# Reading a Binder Designed Against FabZ

The target is FabZ, the bacterial 3-hydroxyacyl-[acyl-carrier-protein] dehydratase.

Target sequence: MHVLEKNDHVEKENHSSVESAEVLETEDLFRLLPHRAPFLMVDRLTDIHLGESVVGIKNVTFNEWFFVGHFPKKPVMPGVLIVEALAQTAGALVMYTLEKAGKNIDNSLVYFMSIEKVRFRRQVLPGDCLHLHARKVHQRNQTWRFEGEARVNGVPVTQATYTAMIQP

Starting binder sequence: DALLARFVALMEFQKFIDETRAKAGSDDPDDEYKIRFRPDGTAIFEAFKLNGKEYRTKVDYLAIANQ

Backbone model:
Amino acid sequence: MHVLEKNDHVEKENHSSVESAEVLETEDLFRLLPHRAPFLMVDRLTDIHLGESVVGIKNVTFNEWFFVGHFPKKPVMPGVLIVEALAQTAGALVMYTLEKAGKNIDNSLVYFMSIEKVRFRRQVLPGDCLHLHARKVHQRNQTWRFEGEARVNGVPVTQATYTAMIQP
Amino acid sequence: DALLARFVALMEFQKFIDETRAKAGSDDPDDEYKIRFRPDGTAIFEAFKLNGKEYRTKVDYLAIANQ
């Protein structure tokens, strides 16, 4: 009886077998990141390669809070918020990778130690869809290093390199 | 709140970027910036390759205390 229920829970682990068209929706991000509206800057994750790379999706619309005052005659997404969206994308990949490896992530925290090589290539405007490319380039112990590149219609708009630490 | 403190530091970083570009007269997409976070919620902001020139400017922002 109780053994059968435990076996049912083990069979639920087989849900991972349907991950071939994997997209993480906004509500999936709630377990991976502590951020919420309006500070959760990522709508979805796609193109997920565990421990390696991911693409975050952020639709930029005119009614977003950060266009208030930025700027009165020309709405432009602040560059540091694109950098933050890339950071959240990288952090979500870390947390998802740990979760899929069977780690308990409920009390884990991704701490960003630094963001460097920050470059702003092109302005981002309402109506743009950001593709937030994050790729792990190095990992040693609990330290992860990511290269991030945000793109609009395949064109790079923002680049940055991230150093993060995972605190269990 | 650590999330709020990080967000405030990022908004101060935006101010630093805008001010640095204005002082240098730079609109170069190859200008490079860096932020390093301290455990106490303060940060170090840096700018590089300003206006196409290979040099570095480093500014230490201590909890926005110098504002």

Every structure and every binding outcome described here is computed, not measured.

## Helix 1 and strand 1

Problem: Does a triple mutant strengthen the binding of the binder to the target, with isoleucine in place of Leu3 and histidine in place of Phe7, both in helix 1, and arginine in place of Glu32 in strand 1?

Solution: No, binding is predicted to get weaker. Ile3 still touches the target's Pro34 and His35 and adds Phe39. His7 keeps Phe39 and Trp65 but loses Leu81. Glu32 had a salt bridge with the target's Arg119; Arg32 sets a second positive charge beside it. That repulsion probably hurts, though the three mutations are not separated. The starting design remains the working design.

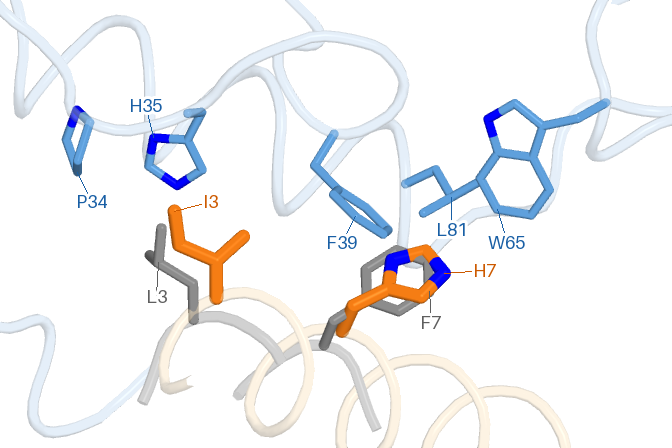
Close-up of histidine in place of Phe7 and isoleucine in place of Leu3, with the old side chains gray, the new ones orange and the target's Pro34, His35, Phe39, Trp65 and Leu81 blue. In every panel, a dashed line is a polar contact in that particular model; the discussion ignores those that don't recur across predictions.

Problem: Might a mutant with glutamine in place of Asp31 in the loop, and leucine in place of Lys34 and glutamate in place of Ile35 in strand 1, be expected to bind the target more poorly?

Solution: Yes, far poorer binding is expected. Leu34 still rests on the target's Glu116 but gives up the salt bridge Lys34 made with it. Glu35 keeps its backbone pairing and contact with the target's Ile115, but probably places a charge against a greasy neighbour. Gln31 gains Phe120. The working design is unchanged.

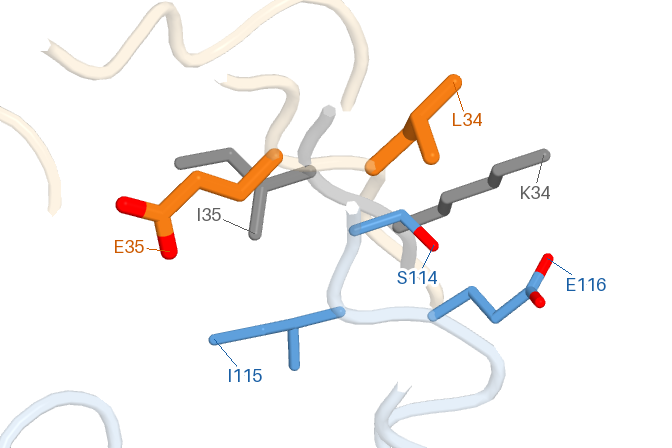
Close-up of leucine in place of Lys34 and glutamate in place of Ile35, near the target's Ser114, Ile115 and Glu116.

Problem: What happens to binding if we go with valine in place of Arg6 in the helix, and tryptophan in place of both Pro29 in the loop and Glu32 in the strand?

Solution: It gets much weaker, by prediction. In the working design, Arg6 hydrogen-bonds to the backbone of the target's Phe112, Pro29 touches Arg121, and Glu32 pairs with Arg119. The mutant's placement can't be trusted, so no new contacts can be read. Valine and tryptophan cannot replace the lost charges, which may matter. The mutant is dropped.

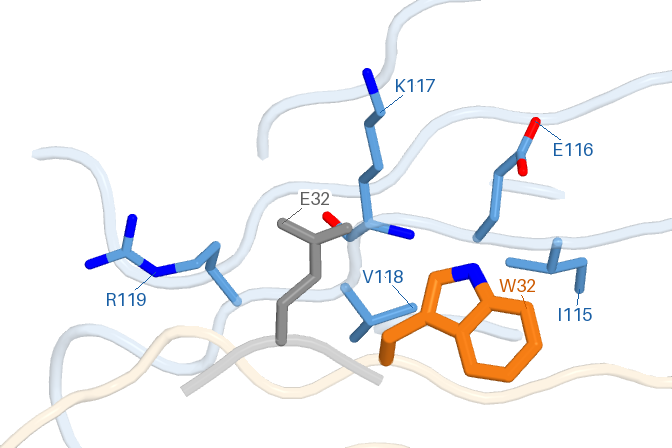
Close-up of tryptophan in place of Glu32, with the target's Ile115, Glu116, Lys117, Val118 and Arg119.

Problem: Does the variant with phenylalanine in place of Arg36, in strand 1, lose affinity for the target?

Solution: No, affinity is predicted to be about the same. Arg36 only grazes the target's Met113 and Ser114, and so does Phe36. With so little contact either way, a small effect is unsurprising. The working design keeps Arg36.

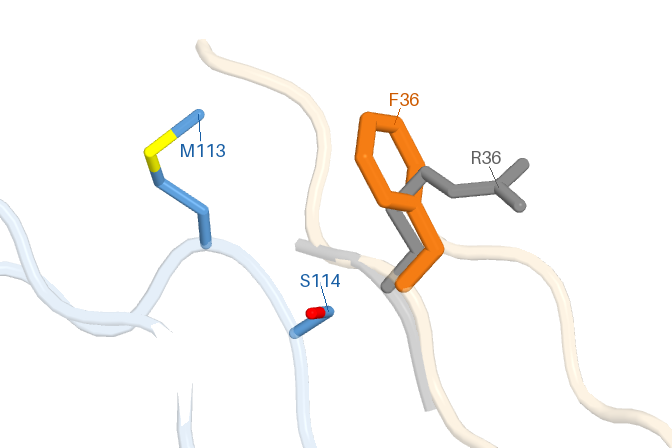
Close-up of phenylalanine in place of Arg36, beside the target's Met113 and Ser114.

Problem: Does a mutant with phenylalanine in place of Tyr33, asparagine in place of Lys34 and phenylalanine in place of Glu54 strengthen the binding of the binder to the target?

Solution: Yes, it is predicted to strengthen binding. Phe33 keeps the backbone hydrogen bonds with the target's Lys117 and Val118 but loses contact with Phe120. Asn34 trades the salt bridge with Glu116 for a side-chain hydrogen bond to the backbone of Lys117. Position 54 has no steady target contact before or after. These contacts don't clearly explain the gain, and no single mutation can claim it. All three enter the working design.

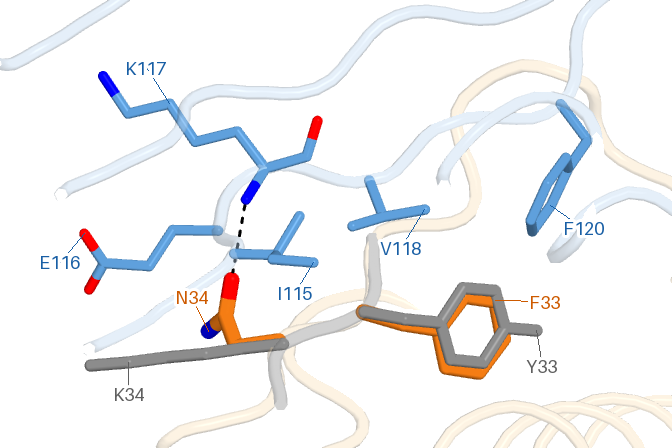
Close-up of phenylalanine in place of Tyr33 and asparagine in place of Lys34, with the target's Ile115, Glu116, Lys117, Val118 and Phe120.

## The far half of the helix and its neighbours

Problem: Might the variant with valine in place of Ile17, towards the end of helix 1, be expected to bind the target more poorly?

Solution: No; binding should be similar. Both side chains rest on the target's Phe120. Valine is slightly smaller but just as nonpolar, which probably explains the small effect. Ile17 stays.

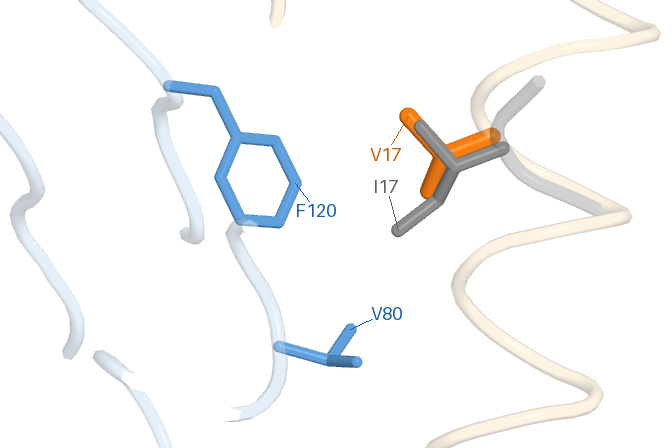
Close-up of valine in place of Ile17, with the target's Val80 and Phe120.

Problem: What happens to binding if we go with asparagine in place of Gln14 in the helix, and leucine in place of Asn34 and tyrosine in place of Phe37 in the strand?

Solution: Binding gets much weaker, by prediction. Gln14's side chain bonds to the backbone of the target's Gly79 and Val80; Asn14 keeps only the first, while gaining a bond to His70. Tyr37 keeps its backbone bond with Met113 but loses Ser114. Leu34 cannot make Asn34's side-chain hydrogen bond to Lys117, a likely cost, though the three effects remain tangled. The working design stands.

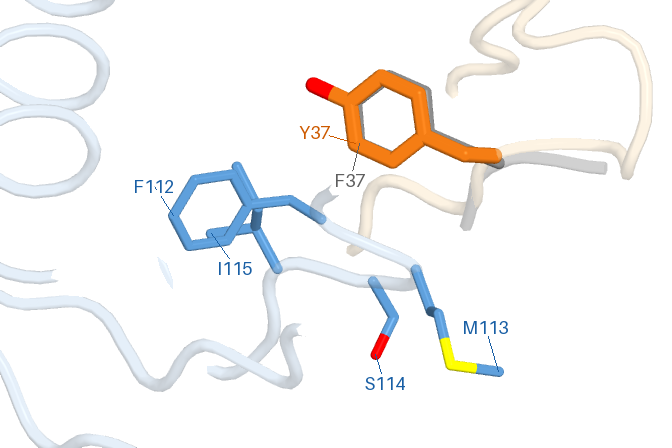
Close-up of tyrosine in place of Phe37, with the target's Phe112, Met113, Ser114 and Ile115.

Problem: Does the variant with tyrosine in place of Phe13, in the helix, lose affinity for the target?

Solution: Yes, affinity is predicted to be lost. Phe13 lightly brushes the target's Val80 and Val118; Tyr13 brushes only Val80. The added hydroxyl is polar, which may suit these valines poorly. Nearby, Arg6 also loses its hydrogen bond to the target's His35. Phe13 stays.

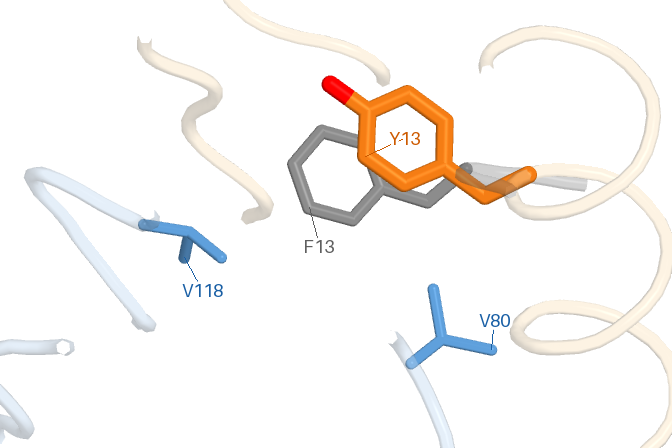
Close-up of tyrosine in place of Phe13, with the target's Val80 and Val118.

Problem: Does a mutant with tryptophan in place of Phe7, tyrosine in place of Ile17 and tryptophan in place of Phe33 strengthen the binding of the binder to the target?

Solution: No, binding is predicted to get much weaker, even though contacts are added. Trp7 swaps the target's Trp65 for Leu81 and Glu84, Tyr17 stays on Phe120, and Trp33 reaches Val83, Ile115, Val118 and Phe120. Meanwhile, the binder's Leu10 loses Glu84 and Pro29 loses Arg121. The extra bulk may be disturbing its neighbours. Nothing is carried forward.

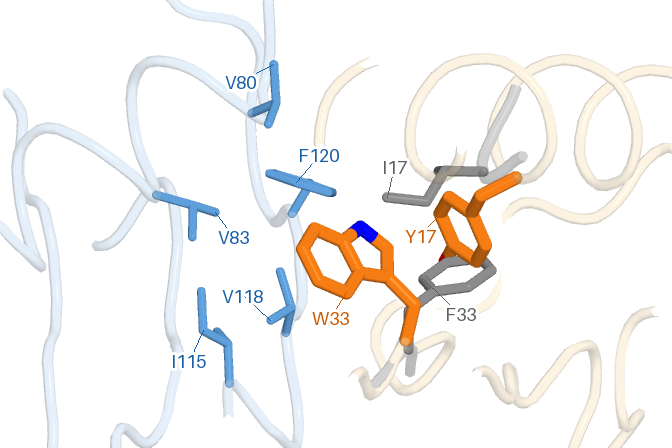
Close-up of tryptophan in place of Phe33 and tyrosine in place of Ile17, with the target's Val80, Val83, Ile115, Val118 and Phe120.

## The loop before the strand, and what surrounds it

Problem: Might a mutant with methionine in place of Ile17, leucine in place of Pro29 and leucine in place of Glu32 be expected to bind the target more poorly?

Solution: Yes, far poorer binding is expected. Met17 still meets the target's Phe120. Leu29 touches Phe120, Arg121 and Arg122 but loses the backbone hydrogen bond Pro29 makes to Arg121. Leu32 keeps Lys117 and loses Arg119, salt bridge included; an uncharged side chain cannot replace it, a plausible part of the cost. The working design is unchanged.

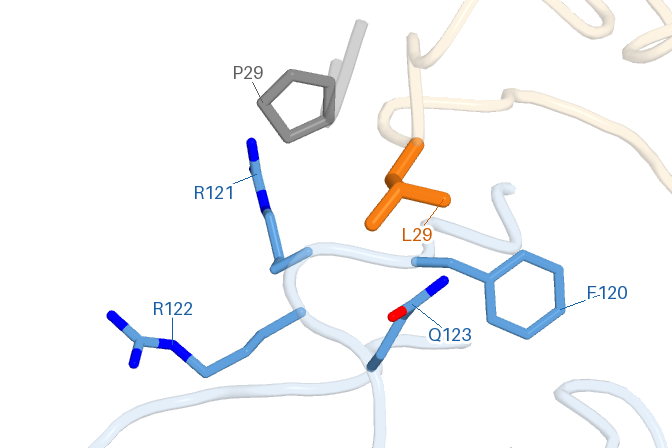
Close-up of leucine in place of Pro29, with the target's Phe120, Arg121, Arg122 and Gln123.

Problem: What happens to binding if we go with phenylalanine in place of Pro29, and nothing else?

Solution: It gets much weaker, by prediction, and here the mutation stands alone. Phe29 still touches the target's Arg121 and adds Phe120 and Gln123, but the backbone hydrogen bond to Arg121 goes. So does the salt bridge between the binder's Asp30 and that arginine. A large nonpolar ring is probably a poor neighbour for this charged spot. Pro29 stays.

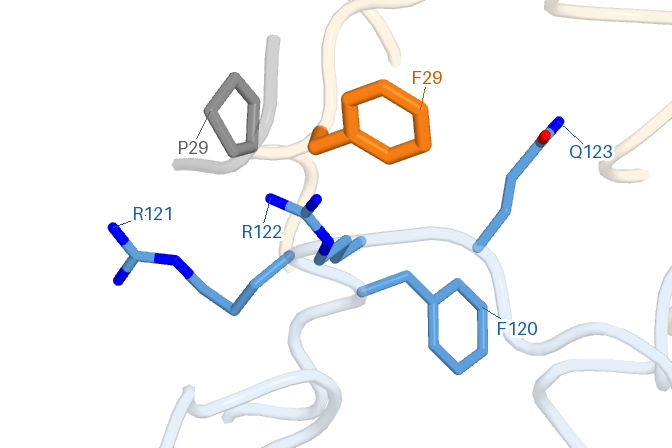
Close-up of phenylalanine in place of Pro29, with the target's Phe120, Arg121, Arg122 and Gln123.

Problem: Does a variant with valine in place of Leu10 and threonine in place of Arg21, both in the helix, and aspartate in place of Glu32 lose affinity for the target?

Solution: Yes, a large loss is predicted. Before the change, Leu10 covers the target's Val80 and Glu84, Arg21 just grazes Phe120, and Glu32 pairs with Arg119. Afterwards the model offers no reliable placement, so the contacts cannot explain the result or divide the blame. The mutant is set aside.

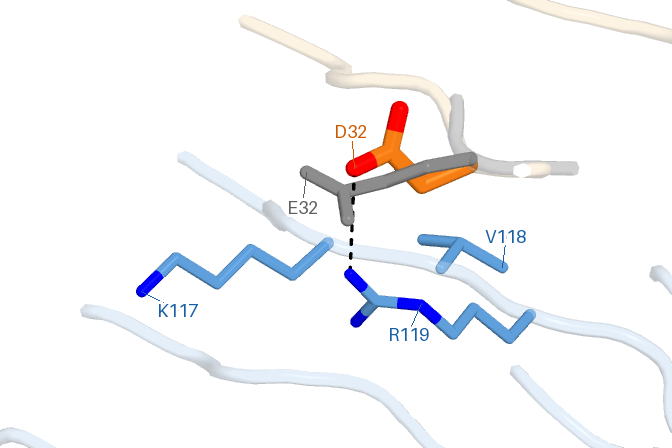
Close-up of aspartate in place of Glu32, with the target's Lys117, Val118 and Arg119.

Problem: Does a mutant with leucine in place of Phe7, tryptophan in place of Glu32 and methionine in place of Phe33 strengthen the binding of the binder to the target?

Solution: No, binding is predicted to get much weaker. Leu7 keeps the target's Phe39 but loses Trp65. Met33 keeps its backbone bonds and gains Val118 and Phe120. Trp32 still touches Arg119 but, having no negative charge, cannot keep the salt bridge; that probably contributes. The working design stands.

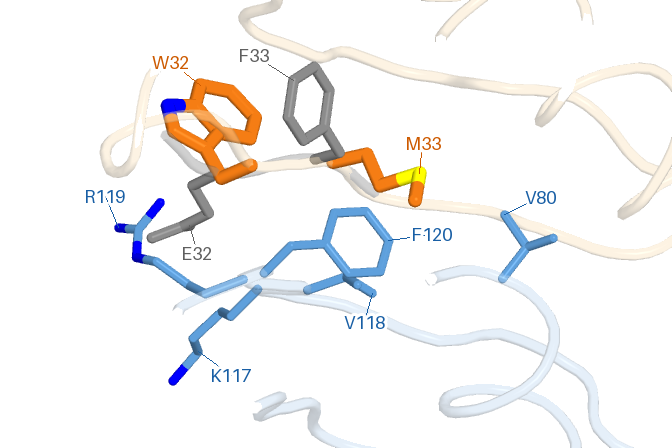
Close-up of methionine in place of Phe33 and tryptophan in place of Glu32, with the target's Val80, Lys117, Val118, Arg119 and Phe120.

Problem: Might a mutant with valine in place of Leu3, phenylalanine in place of Arg6 and aspartate in place of Glu32 be expected to bind the target more poorly?

Solution: Yes, poorer binding is expected. Val3 keeps the target's Pro34 and His35. Asp32 keeps the salt bridge with Arg119 but loses the packing around it. Phe6 gains Ile115, yet gives up a hydrogen bond to His35 and a salt bridge with Glu84, which an uncharged ring cannot make. That loss may weigh most, but the mutations are not separated. None is kept.

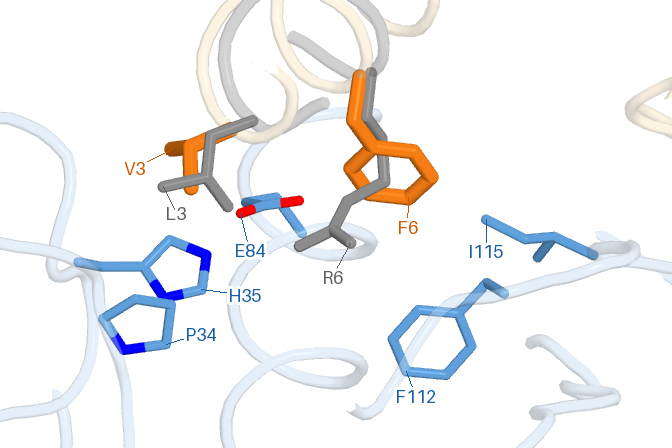
Close-up of phenylalanine in place of Arg6 and valine in place of Leu3, with the target's Pro34, His35, Glu84, Phe112 and Ile115.

Problem: What happens to binding if we go with arginine in place of Pro29, alone?

Solution: It improves, by prediction. Arg29 keeps the backbone hydrogen bond to the target's Arg121 and the packing against it, despite bringing a like charge close. Elsewhere, Phe33 regains Phe120 and the binder's Arg36 pairs with Glu116. The contacts at position 29 itself don't explain the gain. Arg29 joins the working design.

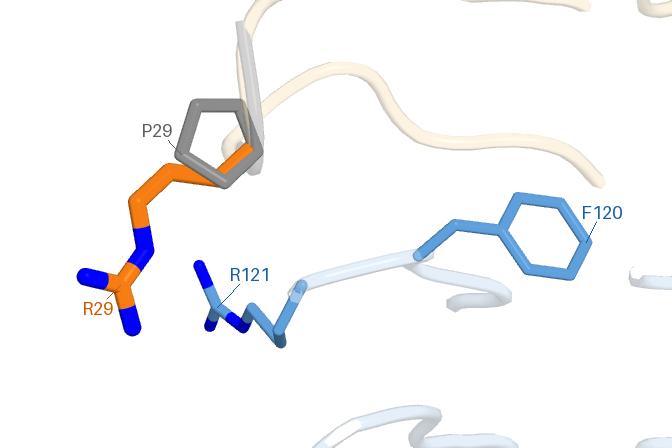
Close-up of arginine in place of Pro29, with the target's Phe120 and Arg121.

## The strands and the start of the helix

Problem: Does a variant with valine in place of Phe33, histidine in place of Phe37 and aspartate in place of Lys49, in strand 2, lose affinity for the target?

Solution: Yes, a large loss is predicted. Phe33 rests on the target's Phe120, Phe37 covers Phe112, Met113 and Ile115, and Lys49 sits near Arg119, like charge to like. The mutant has no dependable modelled position. Losing two large aromatic side chains from a nonpolar patch may be costly, but the shares are unknown. The working design is unchanged.

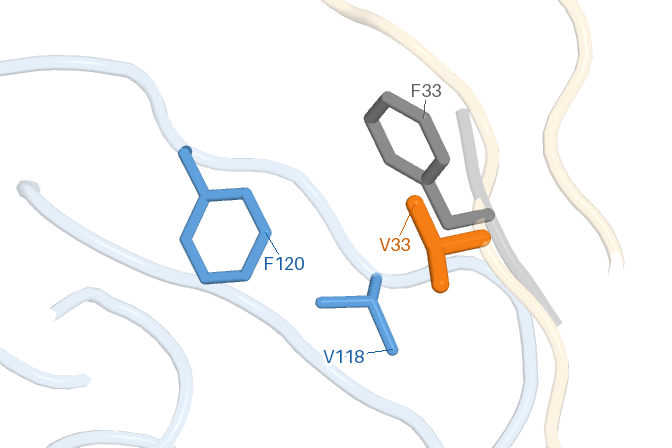
Close-up of valine in place of Phe33, with the target's Val118 and Phe120.

Problem: Does a mutant with tryptophan in place of Arg6, proline in place of Arg29 and phenylalanine in place of Arg36 strengthen the binding of the binder to the target?

Solution: No, binding is predicted to get weaker. Trp6 hydrogen-bonds to the target's Glu84 and gains Ile115, but loses the salt bridge and the bond to His35. Phe36 replaces a salt bridge with Glu116 by packing on it and Ser114. Pro29 keeps its contacts with Arg121, but reverses a change that was favorable alone, perhaps part of the loss. All three are dropped.

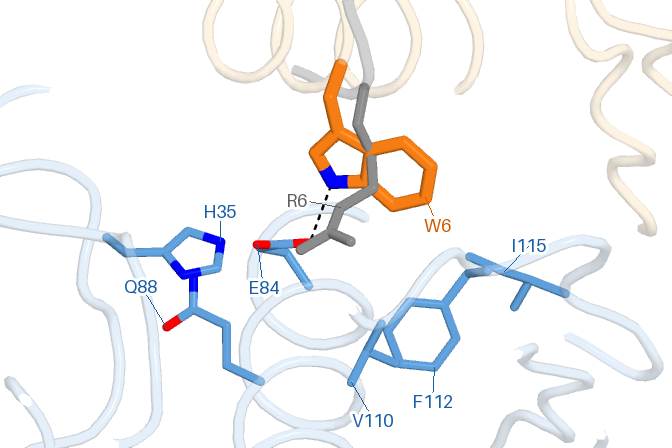
Close-up of tryptophan in place of Arg6, with the target's His35, Glu84, Gln88, Val110, Phe112 and Ile115.

Problem: Might a mutant with tyrosine in place of Arg6, phenylalanine in place of Arg36 and phenylalanine in place of Lys49 be expected to bind the target more poorly?

Solution: No; it should bind better. Tyr6 loses the target's His35 but hydrogen-bonds to Glu84 and packs on it and Phe112. Phe36 again gives up its salt bridge to rest on Ser114 and Glu116. Phe49 makes no steady contact, but removes a positive charge from near Arg119, which may help. The credit is shared, and all three enter the working design.

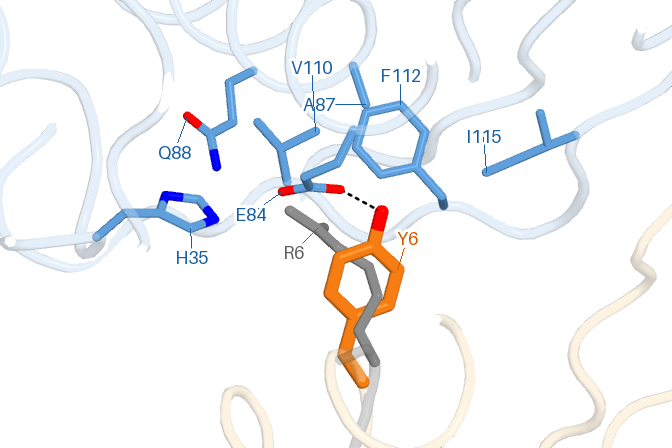
Close-up of tyrosine in place of Arg6, with the target's His35, Glu84, Ala87, Gln88, Val110, Phe112 and Ile115.

Problem: What happens to binding if we go with tyrosine in place of Phe7, arginine in place of Gln14 and lysine in place of Arg21, all in the helix?

Solution: Binding gets much weaker, by prediction. Tyr7 actually gains contacts: the target's Val80, Leu81 and Glu84, with a hydrogen bond to the last. Arg14, however, loses both side-chain bonds to the backbone of Gly79 and Val80, a likely cost. Lys21 loses only a faint touch on Phe120. The working design stays as it was.

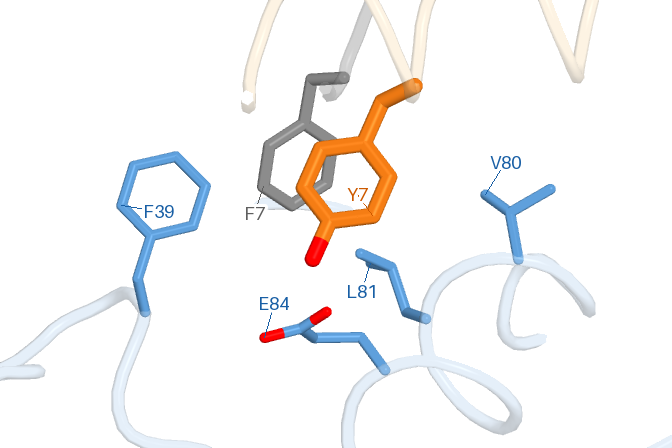
Close-up of tyrosine in place of Phe7, with the old binder laid onto the new pose and the target's Phe39, Val80, Leu81 and Glu84 shown.

## The whole interface

The best design overall is therefore the working design with Tyr6, Arg29, Phe33, Asn34, Phe36, Phe49 and Phe54. It is predicted to bind far better than the starting design.

Final binder sequence: DALLAYFVALMEFQKFIDETRAKAGSDDRDDEFNIFFRPDGTAIFEAFFLNGKFYRTKVDYLAIANQ

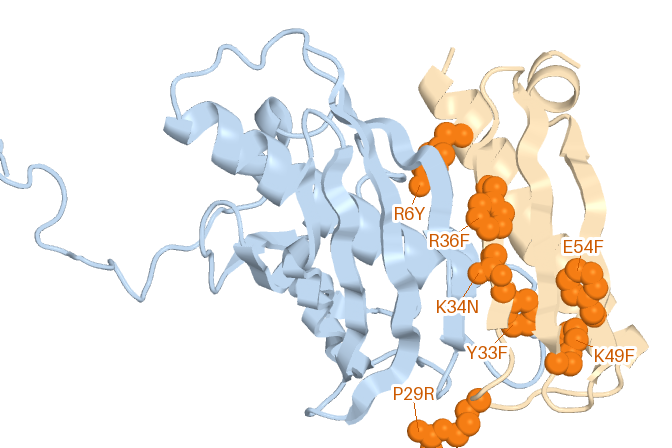
The whole final complex, with the target pale blue, the binder pale orange, and the side chains that differ from the start as orange spheres.

## What this target wants from a binder

The predictions favor a nonpolar helix face: Leu3, Phe7, Leu10, Phe13 and Ile17. Tyrosine at 13 is unfavorable on its own, while valine at 17 is tolerated. Every replacement tried at 3, 7 and 10 comes with a loss, but always in company. Gln14 appears worth keeping for its bonds to the target's Gly79 and Val80. At position 6, tyrosine belongs to a favorable mutant, whereas valine, phenylalanine and tryptophan appear only in unfavorable ones.

In the loop, arginine at 29 is favored over proline, and phenylalanine is clearly disfavored. Along the strand, a sensible choice is Glu32 facing the target's Arg119, phenylalanine at 33 and 37, asparagine at 34 and isoleucine at 35, though none of these is tested alone. Position 36 tolerates arginine or phenylalanine.

What to avoid, then, is positive charge at 32, leucine at 34, and bulky nonpolar side chains at 29. Added contacts are no guarantee either: several mutants gain them and are still predicted to bind worse.